The surface that this binder covers on its target, an archaeal YgiT-type zinc finger, runs across several strands, one face of a helix and the neighbouring loops. It mixes aromatic and aliphatic side chains with exposed backbone groups and a few charges.

Target sequence: MKPGLCQFCKGTMKEGKTEFIAHVRDQVIVIKDIPAFVCERCGEAWFSYETSEKIDKVMQDVHAGTICVRPLAAGEIELPA

Starting design, an 88-residue minibinder: KNVMARSARNFINLAGIKMFHFVRERVEKGDKNAAEEGKKKLRADAKAIENAVDLQPELSPAEKEAIKQMVREDLDKWLKVIDRIAAN

Backbone model:
């Protein structure tokens, strides 16, 4: 389950959180606080199969209009490090 | 526009991670066709993402092409990852 080294650059993977930003129709959707491993060398995020299925299901529901989202007038932006 | 590029790259990355897990699990069970099945599906997912980009009325043709190129580059990286895990 936990990845060893980054599959792209072989850097060390650190446990952390990531976000999934998507443009759906005229909306920007942000899935927050996704548990992930983030490469300290290249910044790529990796997450478990279970997490990927959850994200996929959420996005399917967003496209179908069958999930309630907190309405935002604009997309959420976090300050970069 | 930066959001649309980020969205496209997030979708190809999601597809790549799903295929990484799929291929790794199947290769561990001795499925010698897993890598080719995974790559075929991943190429199809990338094409679907590119088609969605083409449908965005807010993007100029140059912007559409730039985003599609980013998707292709990320796809190529994922295809190499899939081949590497299947070789072991």
């Amino acid at each position: 389950m936990k990845p060893g080294l980054c599959q792209f650059c072989k850097g060390t993977m650190k446990e952390g959180k990531t976000e999934f930003i998507a443009h759906v129709r005229d909306q920007v959707i942000v899935i927050k606080d996704i548990p992930a491993f983030v490469c300290e060398r290249c910044g790529e995020a990796w997450f478990s199969y279970e997490t990927s299925e959850k994200i996929d299901k959420v996005m399917q529901d967003v496209h179908a209009g069958t999930i309630c989202v907190r309405p935002l007038a604009a997309g959420e932006i976090e300050l970069p490090a | 526009k930066n959001v649309m590029a980020r969205s496209a790259r997030n979708f190809i990355n999601l597809a790549g991670i799903k295929m990484f897990h799929f291929v790794r699990e199947r290769v561990e069970k001795g499925d010698k066709n897993a890598a080719e099945e995974g790559k075929k599906k991943l190429r199809a997912d990338a094409k679907a993402i590119e088609n969605a980009v083409d449908l965005q009325p807010e993007l100029s043709p140059a912007e559409k092409e730039a985003i599609k190129q980013m998707v292709r580059e990320d796809l190529d990286k994922w295809l190499k990852v899939i081949d590497r895990i299947a070789a072991n």

The starting design laid its first helix along this surface, while its third helix rested against a target loop. All structures and effects on binding described here came from computation, not experiment. Each step changed the best design so far, and its swaps were carried forward only if they improved on that design.

The first step was L14I/Q56L. Binder L14, on the first helix, sat among target F20, F47, S52 and I55, while binder Q56, in a loop, grazed target H23. The predicted consequence was weakened binding. The variant could not be placed reliably on the target, so its contacts were unknown. Isoleucine branches close to the backbone and may have fitted the pocket less well, but either swap could have been responsible.

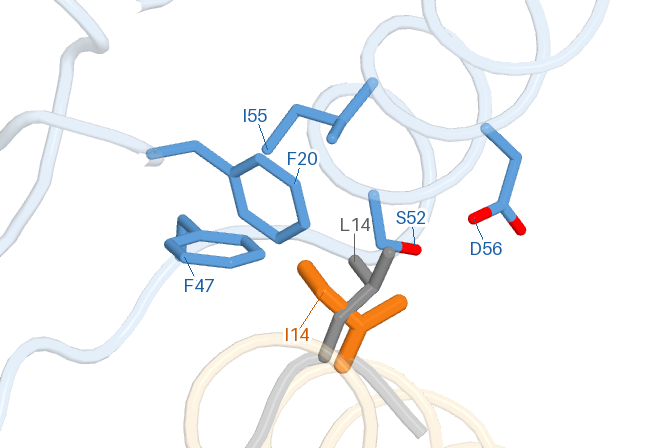
L14I near target F20, F47, S52 and I55, with the old side chain in gray, the new one in orange and target residues in blue. Only one of the repeated predictions is pictured each time, with dashes for its possible hydrogen bonds; the text goes by what most predictions agree on, which may be fewer bonds.

S7N changed a first-helix serine that lay against target A22 and H23 and hydrogen-bonded to the H23 backbone. Relative to the best design so far, it reduced modelled binding. No dependable bound structure emerged. Serine can reach a backbone group at very close quarters, and the larger asparagine probably lacked room.

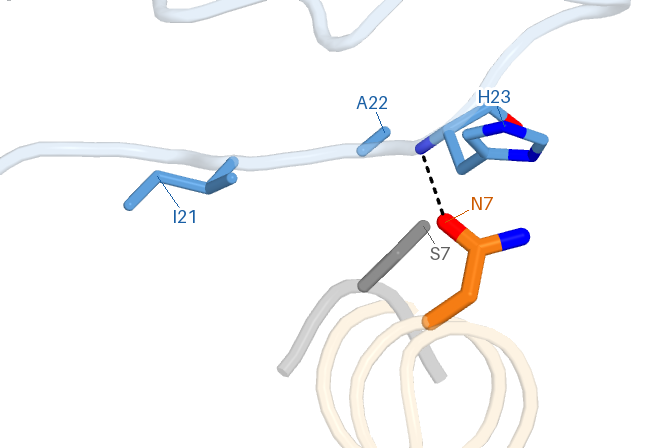
S7N beside target I21, A22 and H23.

L14N put an amide in place of the binder leucine nestled among target F20, F47, S52 and I55. This made the computed interaction much weaker and left the binding geometry uncertain. Asparagine resembles leucine in shape, which suggests that the problem was polarity: burying an amide is costly without partners to replace its bonds to water.

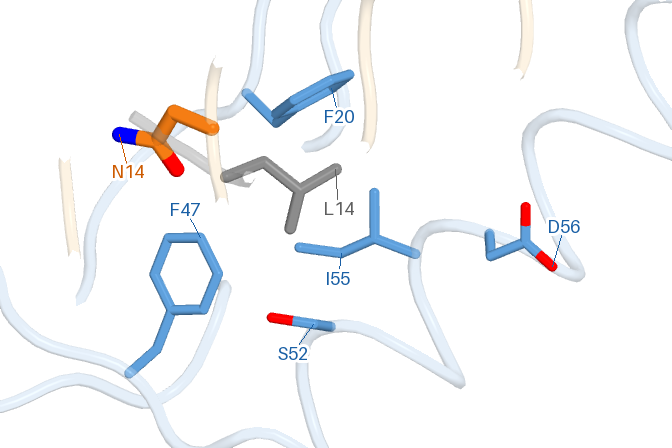
L14N among target F20, F47, S52, I55 and D56.

Farther along the first helix came H21L. The histidine had hydrogen-bonded to the backbone of target F47 and Y49 and leaned on S48 and Y49. With leucine introduced, the prediction was looser binding, with no trustworthy placement. A leucine side chain cannot form hydrogen bonds, a likely drawback opposite exposed backbone.

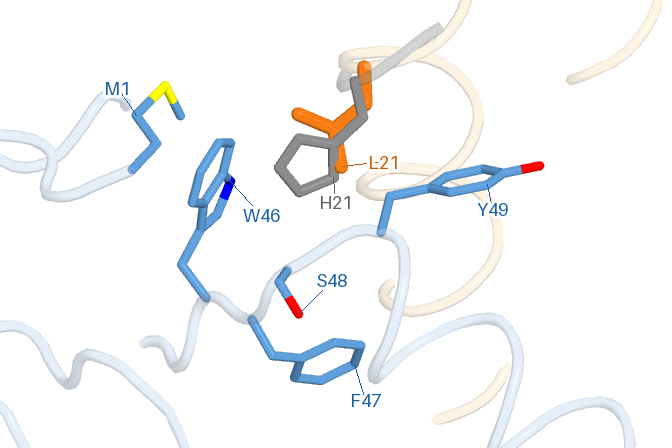
H21L beside target W46, F47, S48 and Y49.

N10R/K18H altered two polar contacts on the same helix. Binder N10 touched target F20 and hydrogen-bonded to the I21 backbone, while binder K18 formed a salt bridge with target D56. The pair was predicted to be a strongly affinity-reducing change. The model offered no reliable contacts. Arginine may have been too long for the backbone bond, and the mostly neutral histidine a poor partner for aspartate, but their shares could not be separated.

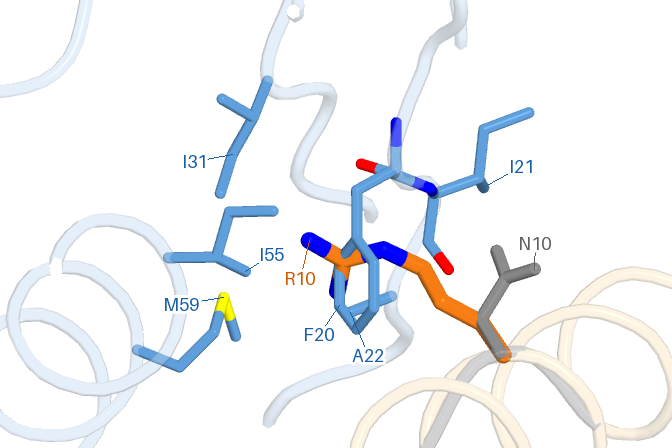
N10R, with the variant laid onto the earlier design's pose, near target F20, I21 and A22.

M4I/L14F changed the binder methionine resting on target H23, along with the leucine facing target F20, F47, S52 and I55. Put simply, the binder was expected to stick about as tightly as before, and neither swap was kept. I4 still met target H23, while F14 retained the leucine's partners and added target D56. The pocket apparently had room for a larger hydrophobic group, though the extra contact brought the pair no net gain.

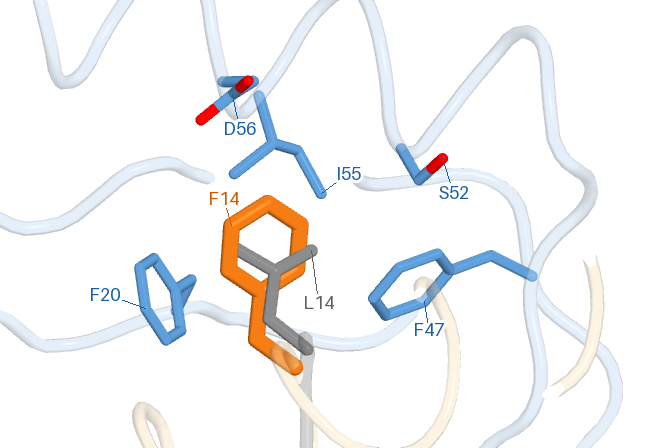
L14F among target F20, F47, S52, I55 and D56.

N10L/L14F combined the same pocket swap with replacement of the binder asparagine that touched target F20 and bonded to the I21 backbone. The computed consequence was greatly weakened binding, without a credible bound arrangement. Since F14 had been tolerated alongside I4, suspicion fell on the loss of the N10 amide, although N10L was not tested alone.

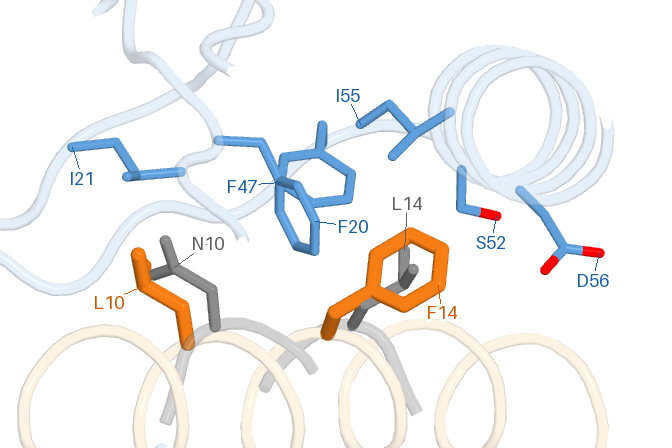
N10L and L14F near target F20, I21, F47 and I55.

N13Q lengthened a first-helix side chain that only brushed target E44 and A45. It improved predicted binding and was carried forward. Q13 hydrogen-bonded to the target A45 backbone. Elsewhere, binder R6 settled against target I21, and binder E58 no longer lay near the like-charged target D26. One extra methylene probably brought the same amide within reach of a partner.

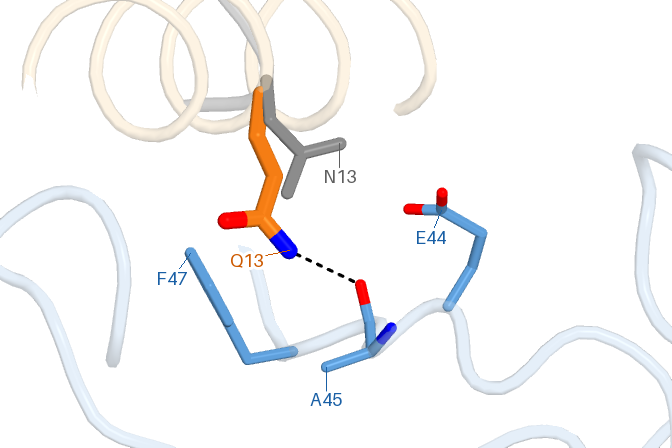
N13Q beside target E44, A45 and F47.

K1S replaced the binder's N-terminal lysine, which had no lasting contact with the target. Relative to the best design so far, it made the modelled interaction much stronger, and it joined N13Q. The serine showed no persistent contact at this step either, so the contacts did not explain the gain.

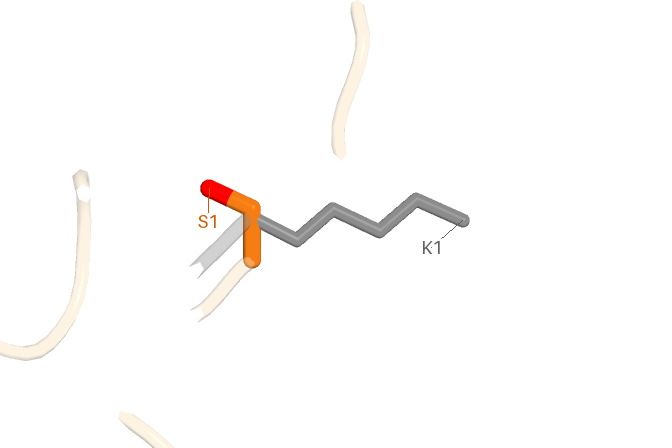
K1S, with no target residue close enough to be drawn.

Next came H21R/I85H. Binder H21 lay against target W46, S48 and Y49 and bonded to the F47 and Y49 backbone, while binder I85, on the third helix, skimmed target Q7. Introducing the pair gave far looser predicted binding. R21 kept only its contact with target Y49, H85 found no regular partner, and binder F20 lost touch with target Q7. The missing backbone bonds were a plausible cause, consistent with H21L, though I85H may have contributed.

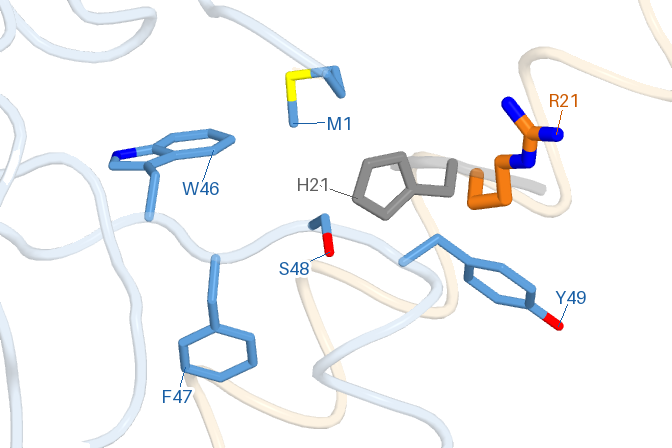
H21R beside target W46, F47, S48 and Y49.

K77E reversed the charge of a third-helix residue lying against target F8. In the computed complex, this change sharply reduced affinity. E77 still touched F8, so the contacts offered no clear explanation. Lysine's longer hydrocarbon stem or its positive charge may have suited the aromatic ring better.

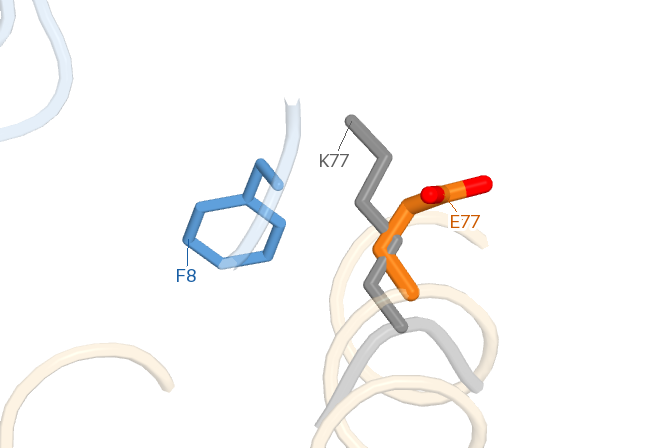
K77E next to target F8.

R24E reversed a charge on the first helix, where the arginine made only glancing contact with target M1. The binder was predicted to hold on much as before, so R24 stayed. E24 had no consistent target partner, suggesting that little had depended on the original contact.

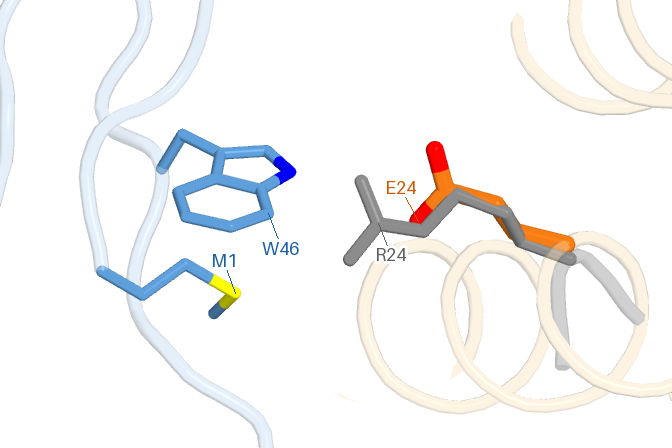
R24E near target M1 and W46.

L14T returned to the binder leucine surrounded by target F20, F47, S52 and I55. The modelled consequence was severely weakened binding, and no convincing complex formed. Threonine is small, polar and branched near the backbone. Together with the other swaps here, it suggested that the pocket preferred hydrophobic bulk extending well out from the helix.

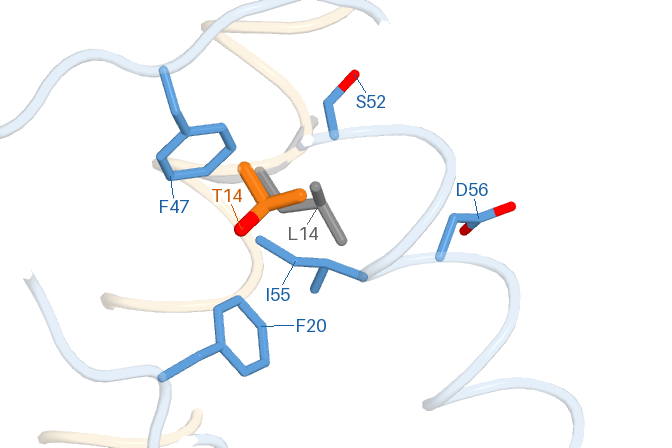
L14T, with the variant laid onto the earlier design's pose, among target F20, F47, S52 and I55.

R24D put a short acid in place of the binder arginine that grazed target M1. It did essentially nothing to computed binding and was not kept. D24 grazed M1 too, as might be expected of a tolerant position at the rim.

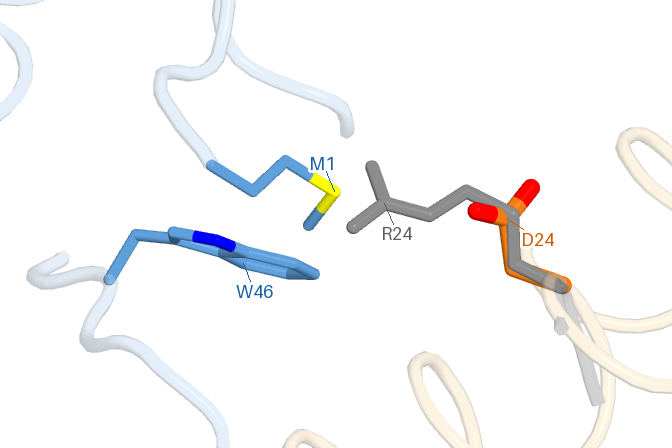
R24D near target M1 and W46.

Q13D/R84E introduced two acids. Binder Q13 had bonded to the target A45 backbone, and binder R84, on the third helix, to both the backbone and side chain of target Q7. The pair made the predicted interaction weaker. D13 lost the backbone bond and sat near the negative target E44, while E84 scarcely reached Q7. A new salt bridge from binder R9 to target E44 did not make up the difference. Both swaps removed hydrogen-bond donors, so either could have mattered.

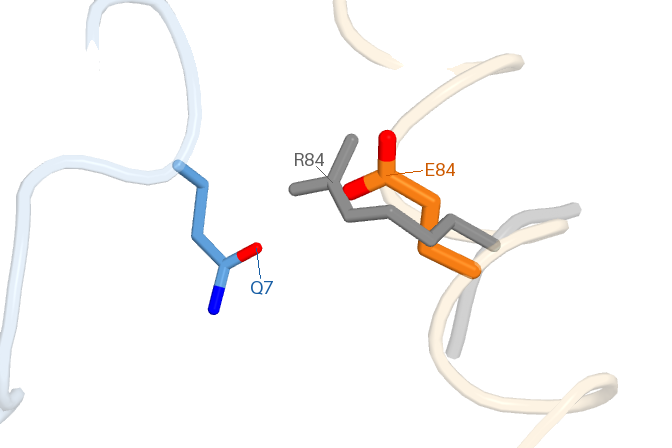
R84E next to target Q7.

F20V/W78Y made two binder side chains smaller. Binder F20, on the first helix, had rested on target Q7 and W46, and binder W78, on the third, on target F8. With both swaps introduced, the model showed tighter binding, and they were carried forward. V20 kept target W46, and Y78 touched both F8 and W46. Binder Q13 and K18 gained contacts with target F47 and Y49, respectively. Binder R24 formed a hydrogen bond to target Q7, while R84 lost its bond to that side chain. The reduced bulk may have let neighbours settle closer, but neither swap could be credited alone.

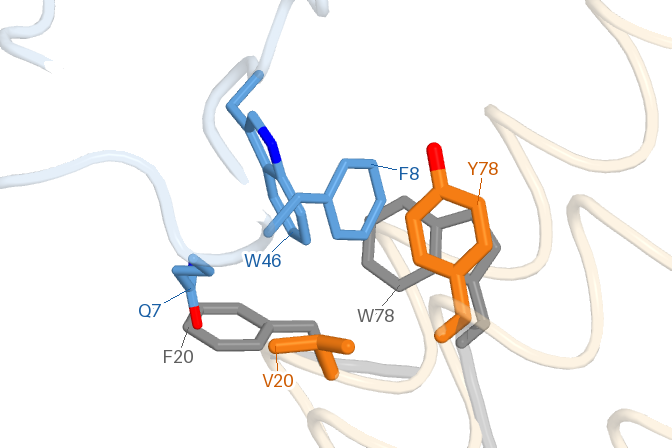
F20V and W78Y near target Q7, F8 and W46.

N10Y/Y78F replaced the binder asparagine that touched target F20 and bonded to the I21 backbone, and took the hydroxyl off the binder tyrosine facing target F8 and W46. This was computed to be a strongly affinity-reducing change. Y10 lay against target E19, F20 and I21 without the backbone bond, while F78 kept both aromatic partners. Binder R6 traded target I21 for a salt bridge with E19, binder V3 gained target H23, and binder Q13 lost target F47. The missing N10 bond was the likeliest cause, although the second swap again left doubt.

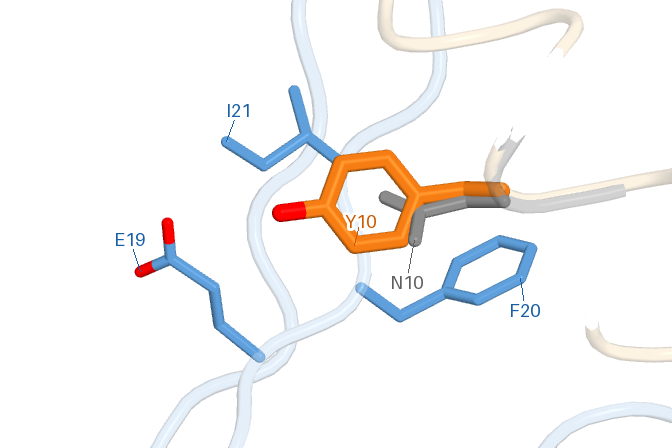
N10Y beside target E19, F20 and I21.

R24E was then tried in its new setting, where the binder arginine hydrogen-bonded to target Q7. Put simply, the binder was expected to stick about as well as before, and the swap was dropped. E24 only brushed Q7, and binder K18 shifted its packing from target Y49 to S52. The arginine's hydrogen bond apparently added little.

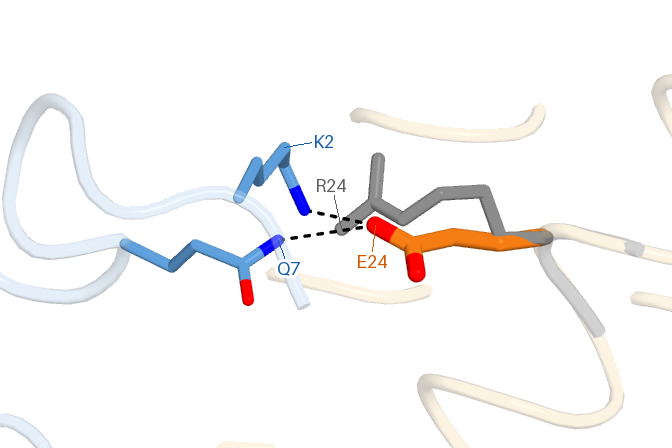
R24E near target K2 and Q7.

The best design overall carried K1S/N13Q/F20V/W78Y. It was predicted to bind far better than the start, with a confidently modelled interface.

Final sequence: SNVMARSARNFIQLAGIKMVHFVRERVEKGDKNAAEEGKKKLRADAKAIENAVDLQPELSPAEKEAIKQMVREDLDKYLKVIDRIAAN

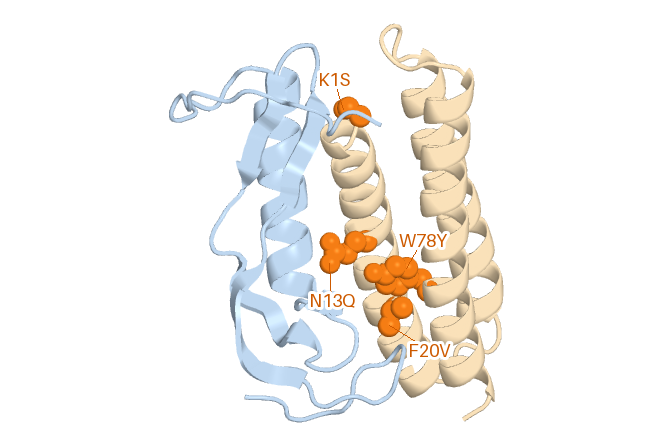
The whole final complex, with the target in pale blue, the binder in pale orange and the side chains that differ from the start as orange spheres.

For this target, the predictions favored a helix with a hydrophobic centre flanked by side chains that bond to the target's backbone. Binder F11, L14 and I17 covered the patch formed by target F20, W46, F47, I55 and M59. Position 14 was well served by leucine and tolerated phenylalanine in one pairing. Around this centre, binder S7, N10, Q13 and H21 reached the backbone of target H23, I21, A45 and F47/Y49, respectively, where both polar chemistry and length seemed to count. Binder K18 paired with target D56, though its contribution was never isolated.

Near target Q7, F8 and W46, the predictions favored binder V20 together with Y78, lysine at 77 and, less certainly, arginine at 84. They also favored serine at position 1, which hydrogen-bonded to target E76 in the final model, although that contact was not evident when the swap was made. Binder position 24 accepted either charge. The changes to avoid, as modelled, were small polar residues at 14, asparagine at 7, glutamate at 77 and loss of the histidine at 21. Paired swaps also argued against replacing N10 or placing acids at 13 and 84 together.